Reworking a three-helix minibinder against a hemerythrin-like protein, step by step

Target, a hemerythrin-like domain-containing protein from Burkholderiales (possibly one domain of a longer protein): MSASLFDLLHESHEIQRQLCRRLTAARASTAQREQVFLQLKVELEAHAAAEERFLYVPLLMTDPGLSSSRHALSEHHQIEELCEELSVSDKQGEAWLDTAKRLGEKVRHHLKEEERKFFKVAGRILDVDKKDMLGRRYQKDLVRMRKKYAADYQRVDVSSAGEVVAAPR

Starting binder, 68 residues: MEEILEELADEIIEELRRPYRALRFSDSSDSPDSSSSSESERERIDRVRELAREFAIIDDIADLLAEQ

Backbone model:
Amino acid sequence: MSASLFDLLHESHEIQRQLCRRLTAARASTAQREQVFLQLKVELEAHAAAEERFLYVPLLMTDPGLSSSRHALSEHHQIEELCEELSVSDKQGEAWLDTAKRLGEKVRHHLKEEERKFFKVAGRILDVDKKDMLGRRYQKDLVRMRKKYAADYQRVDVSSAGEVVAAPR
Amino acid sequence: MEEILEELADEIIEELRRPYRALRFSDSSDSPDSSSSSESERERIDRVRELAREFAIIDDIADLLAEQ
Repeated sequence: MSASLFDLLHESHEIQRQLCRRLTAARASTAQREQVFLQLKVELEAHAAAEERFLYVPLLMTDPGLSSSRHALSEHHQIEELCEELSVSDKQGEAWLDTAKRLGEKVRHHLKEEERKFFKVAGRILDVDKKDMLGRRYQKDLVRMRKKYAADYQRVDVSSAGEVVAAPR
Repeated sequence: MEEILEELADEIIEELRRPYRALRFSDSSDSPDSSSSSESERERIDRVRELAREFAIIDDIADLLAEQ
């Protein structure tokens, strides 16, 4: 049994969906929201990086694939912008929660569009051997990027908290 | 190998995104995307595809080495 490229992409999509639901849970504390947001940001960015490299870049060579790639890259950028807004916003404010809801809706829309349209386009363009190779490349890169971004965001998070909190204490 | 692929992919993506905001609004307000922007767009896509072909070659080599 071999997991296809699209099965592997879908696994990350399910993680993203779960994290989006937790991000806006009605009873979540500010600390829980911050923890969930960090996990979501890592997954979103690691998935996007690996997906761009091992799905959307290969698709650029045909006009239907180019069209799908450009659309998906535009949505990845919009998601990135929402993540940046949440990163710098006051997590206790109502505006933060409103932006978090917009992120969740954008992510869900994006994931549906990929699953319903772009992965089908890719399935028609990519042959079996290429899909198998890209699946292995995507999976390896996803694991690498998760570790990289988790380390990067943890280092930044500690530095920010130390500078802001340590001065008065 | 992953570092080379990462750099190529970043260049491809950046190039594909680059004129999105500036070119569409730097022309007239009447027809933002119908003239020389279309020719510049085709040249940009050709350039991106050249980079994507280079990416594919390196990716195939990386996969072959992993099979060793």

The structures and the rankings here are all computed; nobody has measured binding, so whether any of these designs really binds is unknown.

The target site is mostly helical, with Met61 and Thr62 in a loop. It mixes greasy residues (Phe54, Val57, Leu60, Leu66, Leu73, Met133) with many basic ones (Arg53, Arg70, Lys130, Arg136, Arg137, Lys140, Arg144) and a few acids (Glu52, Asp63, Asp141). The binder meets it with helices 1 and 3. Each step mutates the template, meaning the best design so far. A step that ranks better becomes the new template; otherwise the template stays.

1. The first step is I13A/I45T. In the template, Ile13 on helix 1 packs against target Glu52 and Leu73, while Ile45 on helix 3 packs against target Leu66. With both mutations, the modelled interaction gets weaker. Ala13 and Thr45 make only slight contact with those same residues. The likely reason is lost greasy bulk, though the pair can't say which position matters more.

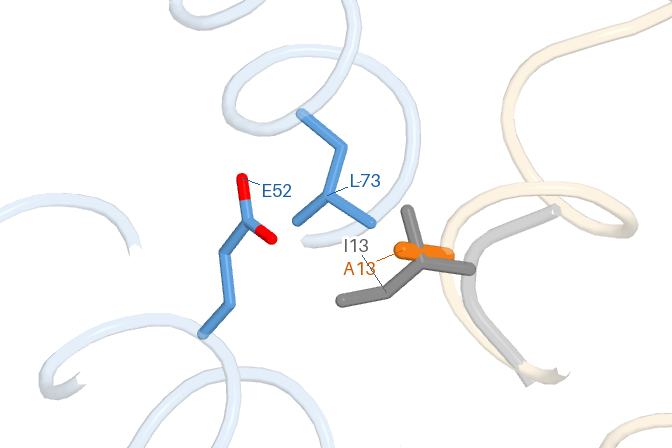
Close-up of I13A, with the old side chain gray, the new one orange and target residues Glu52 and Leu73 blue. Only one of the repeated predictions is pictured each time, with dashes for its possible hydrogen bonds; the description keeps to bonds found in a majority of the models.

2. Next comes R49L/R53H, both on helix 3. Arg49 hydrogen-bonds to the target backbone at Leu60 and Thr62, packs on Leu60 and Met61, and forms a salt bridge with Asp63. Arg53 packs on Met61. The double mutant ranks far worse than the template, and the model can't place it reliably, so there are no new contacts to read. Leucine can't replace arginine's charge or hydrogen bonds, which may be part of the problem; the share due to His53 is unknown.

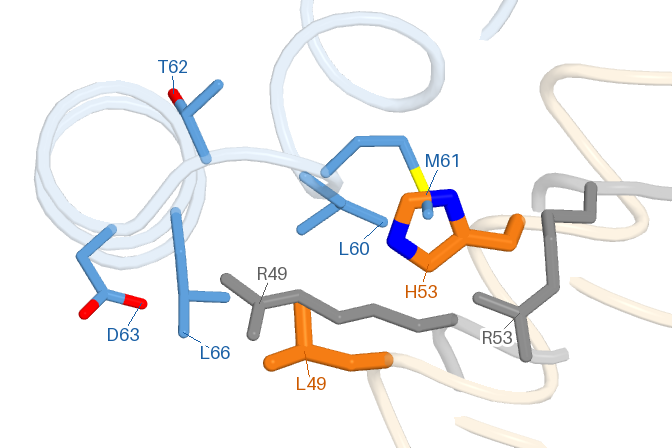
Close-up of R49L/R53H, laid onto the earlier design's pose, with target residues Leu60, Met61, Thr62, Asp63 and Leu66.

3. L16Q/R49I changes one residue on each contacting helix. Leu16 packs on target Arg70 and Leu73; Arg49 has the contacts described in step 2. Computed binding goes down by a large margin, again without a trustworthy placement. Both swaps work against the old chemistry: a polar side chain replaces a greasy one, and a greasy one replaces a charged one. Either could be to blame.

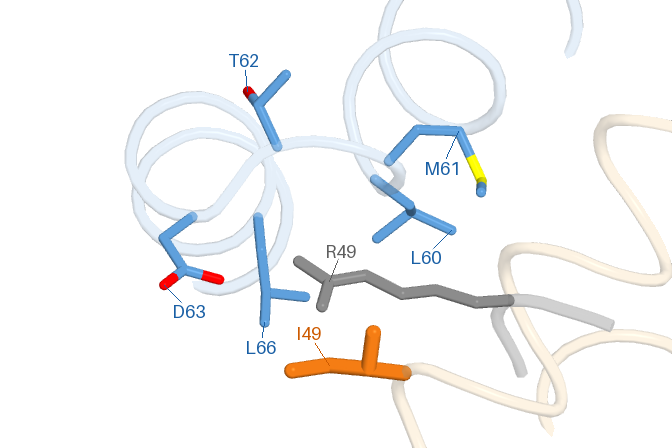
Close-up of R49I, laid onto the earlier design's pose, with target residues Leu60, Met61, Thr62, Asp63 and Leu66.

4. R17Y/D60Y puts a tyrosine on helix 1 and another on helix 3. Arg17 forms a salt bridge with target Glu52, hydrogen-bonds to the backbone of Leu73 and packs on His77. Asp60 forms a salt bridge with Lys130. Against the template, the modelled interaction gets much weaker. Tyr17 still packs on Glu52, but Tyr60 only grazes Arg137, and the whole binder shifts, costing Ile12 its packing on Val57. Two charged partners are gone, a plausible but unseparated cause.

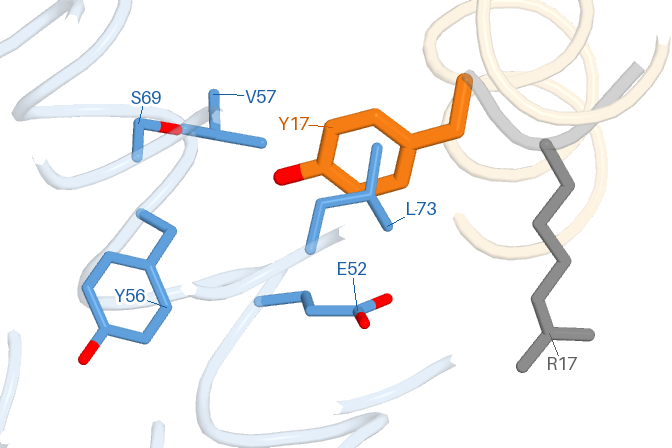
Close-up of R17Y, with the old binder laid onto the new pose and target residues Glu52, Tyr56, Val57, Ser69 and Leu73.

5. E6Y is a single mutation on helix 1. Glu6 packs on target Arg53 and forms salt bridges with Arg53 and Arg144. The mutant ranks far better, so Tyr6 joins the template. It packs on Phe54, Asp141 and Arg144. Nearby, Glu2 now packs on Lys140, Leu5 on Arg137, and Asp10 forms a salt bridge with Arg53. A broad aromatic ring probably suits this mixed surface better than a small acid, even at the cost of two salt bridges.

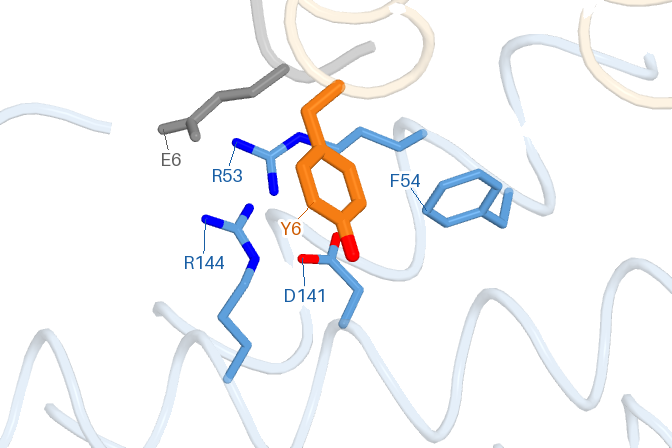
Close-up of E6Y, with target residues Arg53, Phe54, Asp141 and Arg144.

6. I13D/R21Q returns to position 13. In the new template, Ile13 packs on target Glu52, Arg53, Val57 and Leu73, and Arg21 on helix 2 lies close to His77 with little real contact. The pair ranks worse. Asp13 does form a salt bridge with Arg53, and Gln21 a hydrogen bond with Glu52, but the pose shifts and Glu2 and Leu5 lose their contacts with Lys140 and Arg137. A charge at 13 probably doesn't repay the lost greasy packing.

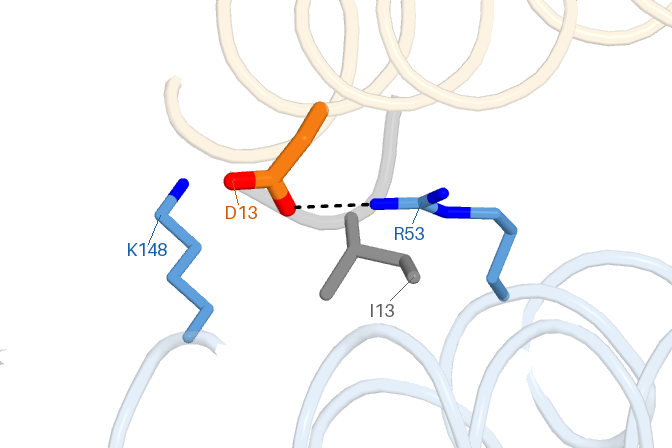
Close-up of I13D, with the old binder laid onto the new pose and target residues Arg53 and Lys148.

7. R49K/A62L tries a gentler change at 49. Arg49 still bonds to the backbone of Leu60 and Thr62, packs on Met61 and pairs with Asp63; Ala62, also on helix 3, makes slight contact with target Arg137. Computed binding goes down sharply. Lys49 keeps the Met61 packing and the Asp63 salt bridge but not the backbone hydrogen bonds, and Leu62 finds no stable partner. Losing those bonds may matter, but Leu62 could equally be responsible.

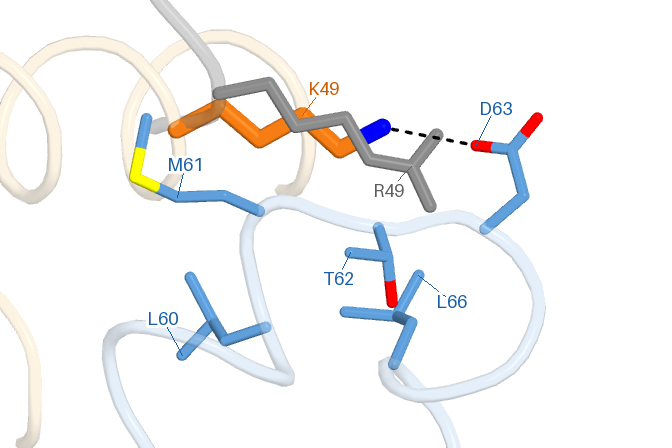
Close-up of R49K, with target residues Leu60, Met61, Thr62, Asp63 and Leu66.

8. I13K/L16I alters two neighbours on the greasy face of helix 1. Ile13 has the four packing partners listed in step 6, and Leu16 packs on Arg70 and Leu73. The pair ranks far worse than the template. Lys13 forms a salt bridge with Glu52, Ile16 moves onto Val57, and the shifted pose costs Tyr6 its packing on Phe54. Lysine's charge probably fits poorly at 13; the part played by the subtler L16I can't be told.

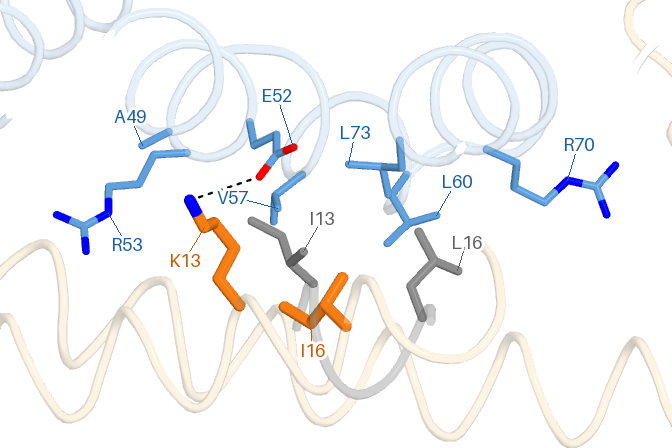
Close-up of I13K/L16I, with target residues Ala49, Glu52, Arg53, Val57, Leu60, Arg70 and Leu73.

9. R17S/R53F removes two arginines. Arg17 forms a salt bridge with target Glu52, bonds to the Leu73 backbone and packs on Leu73; Arg53 packs on Met61. The modelled interaction holds about level, so the template stays. Ser17 makes only slight contact with Leu73, while Phe53 still packs on Met61. The contacts don't explain why so little changes. Perhaps Phe53 offsets the loss at 17, or Arg17 matters less than its contacts suggest.

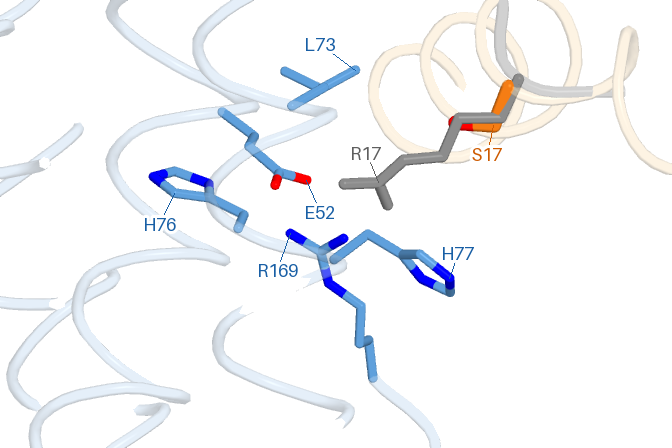
Close-up of R17S, with target residues Glu52, Leu73, His76, His77 and Arg169.

10. Y20L is a single mutation on helix 2, where Tyr20 has no stable contact with the target. The predicted ranking barely moves, and the template is kept. Leu20 packs on Ser69, Arg70 and Leu73, but the pose shifts and the contacts of Glu2 with Lys140 and Leu5 with Arg137 disappear. The new greasy contacts and those losses may roughly cancel.

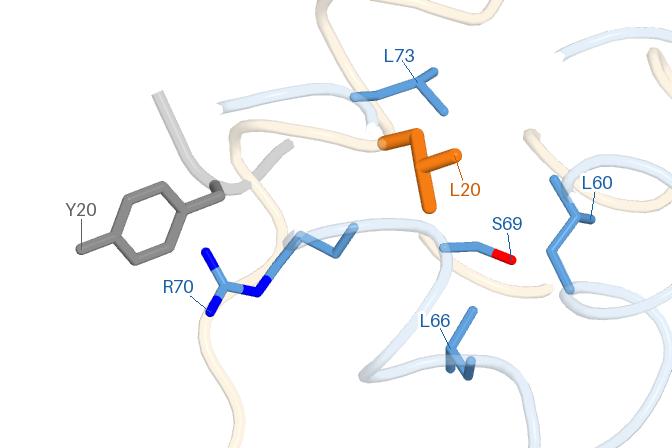
Close-up of Y20L, with the old binder laid onto the new pose and target residues Leu60, Leu66, Ser69, Arg70 and Leu73.

11. D10E/D60G touches two acids that each hold a basic target residue: Asp10 pairs with Arg53, and Asp60 with Lys130. Together the mutations make computed binding go down. Glu10 keeps the charge but has only slight contact with Arg53, and Gly60, with no side chain to offer, merely brushes Met133. Two lost salt bridges are a reasonable explanation, though not one that ranks them.

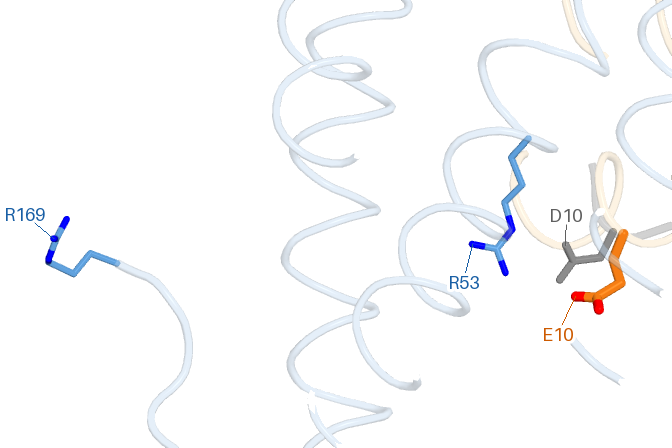
Close-up of D10E, with target residues Arg53 and Arg169.

12. F55I, alone on helix 3, replaces a phenylalanine that packs on target Phe54 and Val57. The mutant ranks worse than the template. Ile55 keeps Val57 but loses Phe54, and the pose shifts, with Tyr6 also leaving Phe54. An aromatic ring probably covers this greasy patch better than a smaller aliphatic side chain.

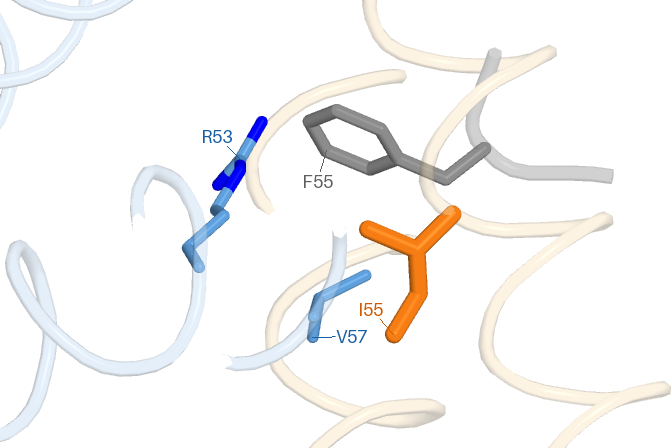
Close-up of F55I, with the old binder laid onto the new pose and target residues Arg53 and Val57.

13. R24N/A66E works at the edges: neither Arg24 on helix 2 nor Ala66 near the end of helix 3 has a stable target contact. This time the modelled interaction gets stronger, and both mutations enter the template. Glu66 forms a salt bridge with target Arg137, while Asn24 still touches nothing steadily. The new charge pair is the likelier source of the gain, but the two were never tested apart.

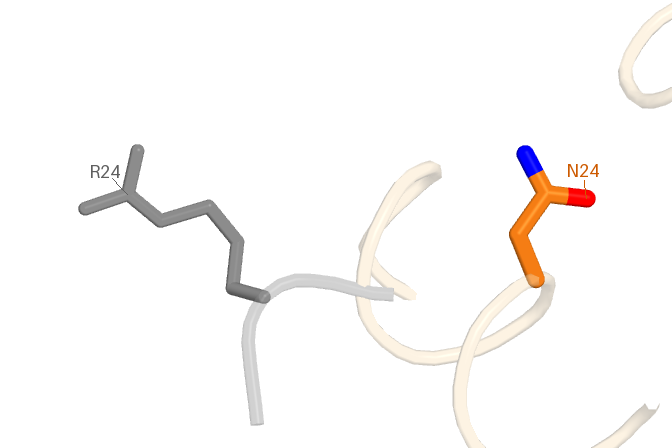
Close-up of R24N, with the old binder laid onto the new pose; no target residue is close enough to be drawn.

14. A9L/A62L enlarges two alanines. Ala9 on helix 1 packs on target Arg53, and Ala62 makes slight contact with Arg137. The result ranks far worse. Neither leucine holds a stable contact, and the shifted pose strips Glu2 and Leu5 of theirs. The added bulk may not fit the template's close approach, at one position or both.

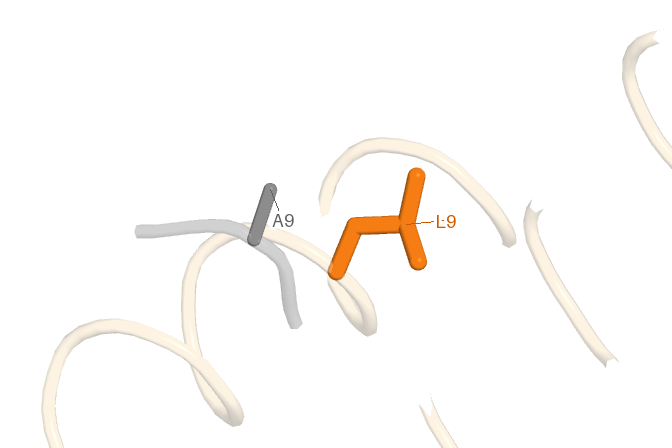
Close-up of A9L, with the old binder laid onto the new pose; no target residue is close enough to be drawn.

15. A9L/I13A adds bulk at 9 and removes it at 13. Ala9 packs on Arg53; Ile13 now packs on Glu52, Arg53 and Val57. Computed binding goes down a long way from the template. Leu9 packs on Glu52, Ala13 makes only slight contact with Leu73, and the pose shifts again. Leucine at 9 apparently doesn't make up for the missing isoleucine, and may do harm itself.

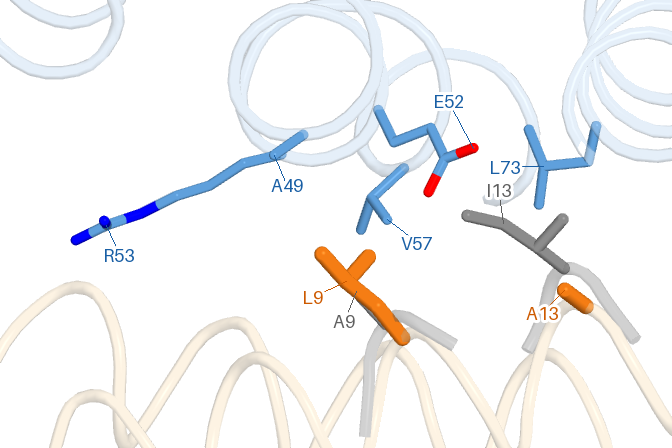
Close-up of I13A/A9L, with the old binder laid onto the new pose and target residues Ala49, Glu52, Arg53, Val57 and Leu73.

16. I13A/F25E trims Ile13 once more and puts an acid in place of Phe25 on helix 2, which has no stable target contact. The pair ranks far worse than the template. Ala13 keeps only Arg53, Glu25 contacts nothing steadily, and Asp10 ends up near the like-charged Asp141. Lost greasy bulk at 13 is the probable cause, though F25E can't be cleared.

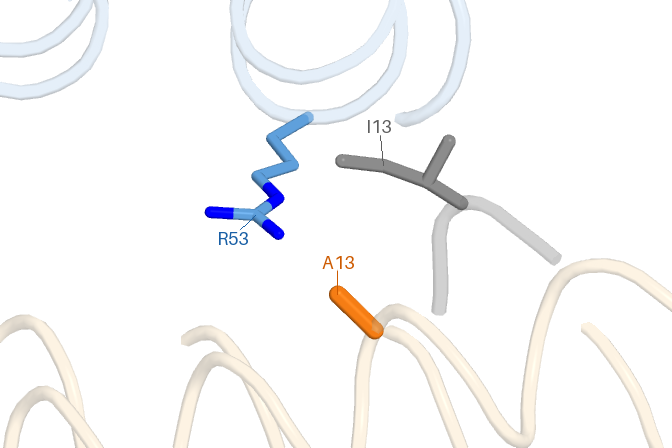
Close-up of I13A, with the old binder laid onto the new pose and target residue Arg53.

The best design overall is the template from step 13, carrying E6Y, R24N and A66E, and it is predicted to rank far better than the start: MEEILYELADEIIEELRRPYRALNFSDSSDSPDSSSSSESERERIDRVRELAREFAIIDDIADLLEEQ

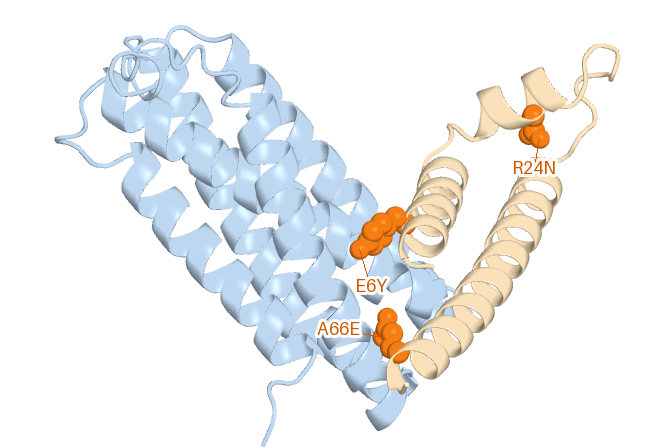
The whole final complex, with the target pale blue, the binder pale orange and the side chains that differ from the start as orange spheres.

So what does this target want? The predictions favor an aromatic residue at position 6, the clearest lesson because E6Y was tested alone. They also favor phenylalanine at 55, over Phe54 and Val57. Position 13 looks best with a greasy, branched side chain: alanine, aspartate and lysine all rank lower there, though always beside a second mutation. Leu16 seems worth keeping on the same evidence.

Arg49 looks like the anchor on helix 3, joining a salt bridge to Asp63 with hydrogen bonds to the loop backbone. Leucine, isoleucine and even lysine fall in the losing pairs. Acids suit the basic rim: Asp10 facing Arg53, Asp60 facing Lys130, and probably Glu66 facing Arg137. Arg17 is less certain, since serine there, alongside R53F, costs nothing visible.

Avoid leucine at 9 and 62, where every pair containing it ranks far worse, and don't trade the greasy contacts at 13 for a new salt bridge. Helix 2 looks more tolerant: gaining contacts at position 20 brings no predicted benefit.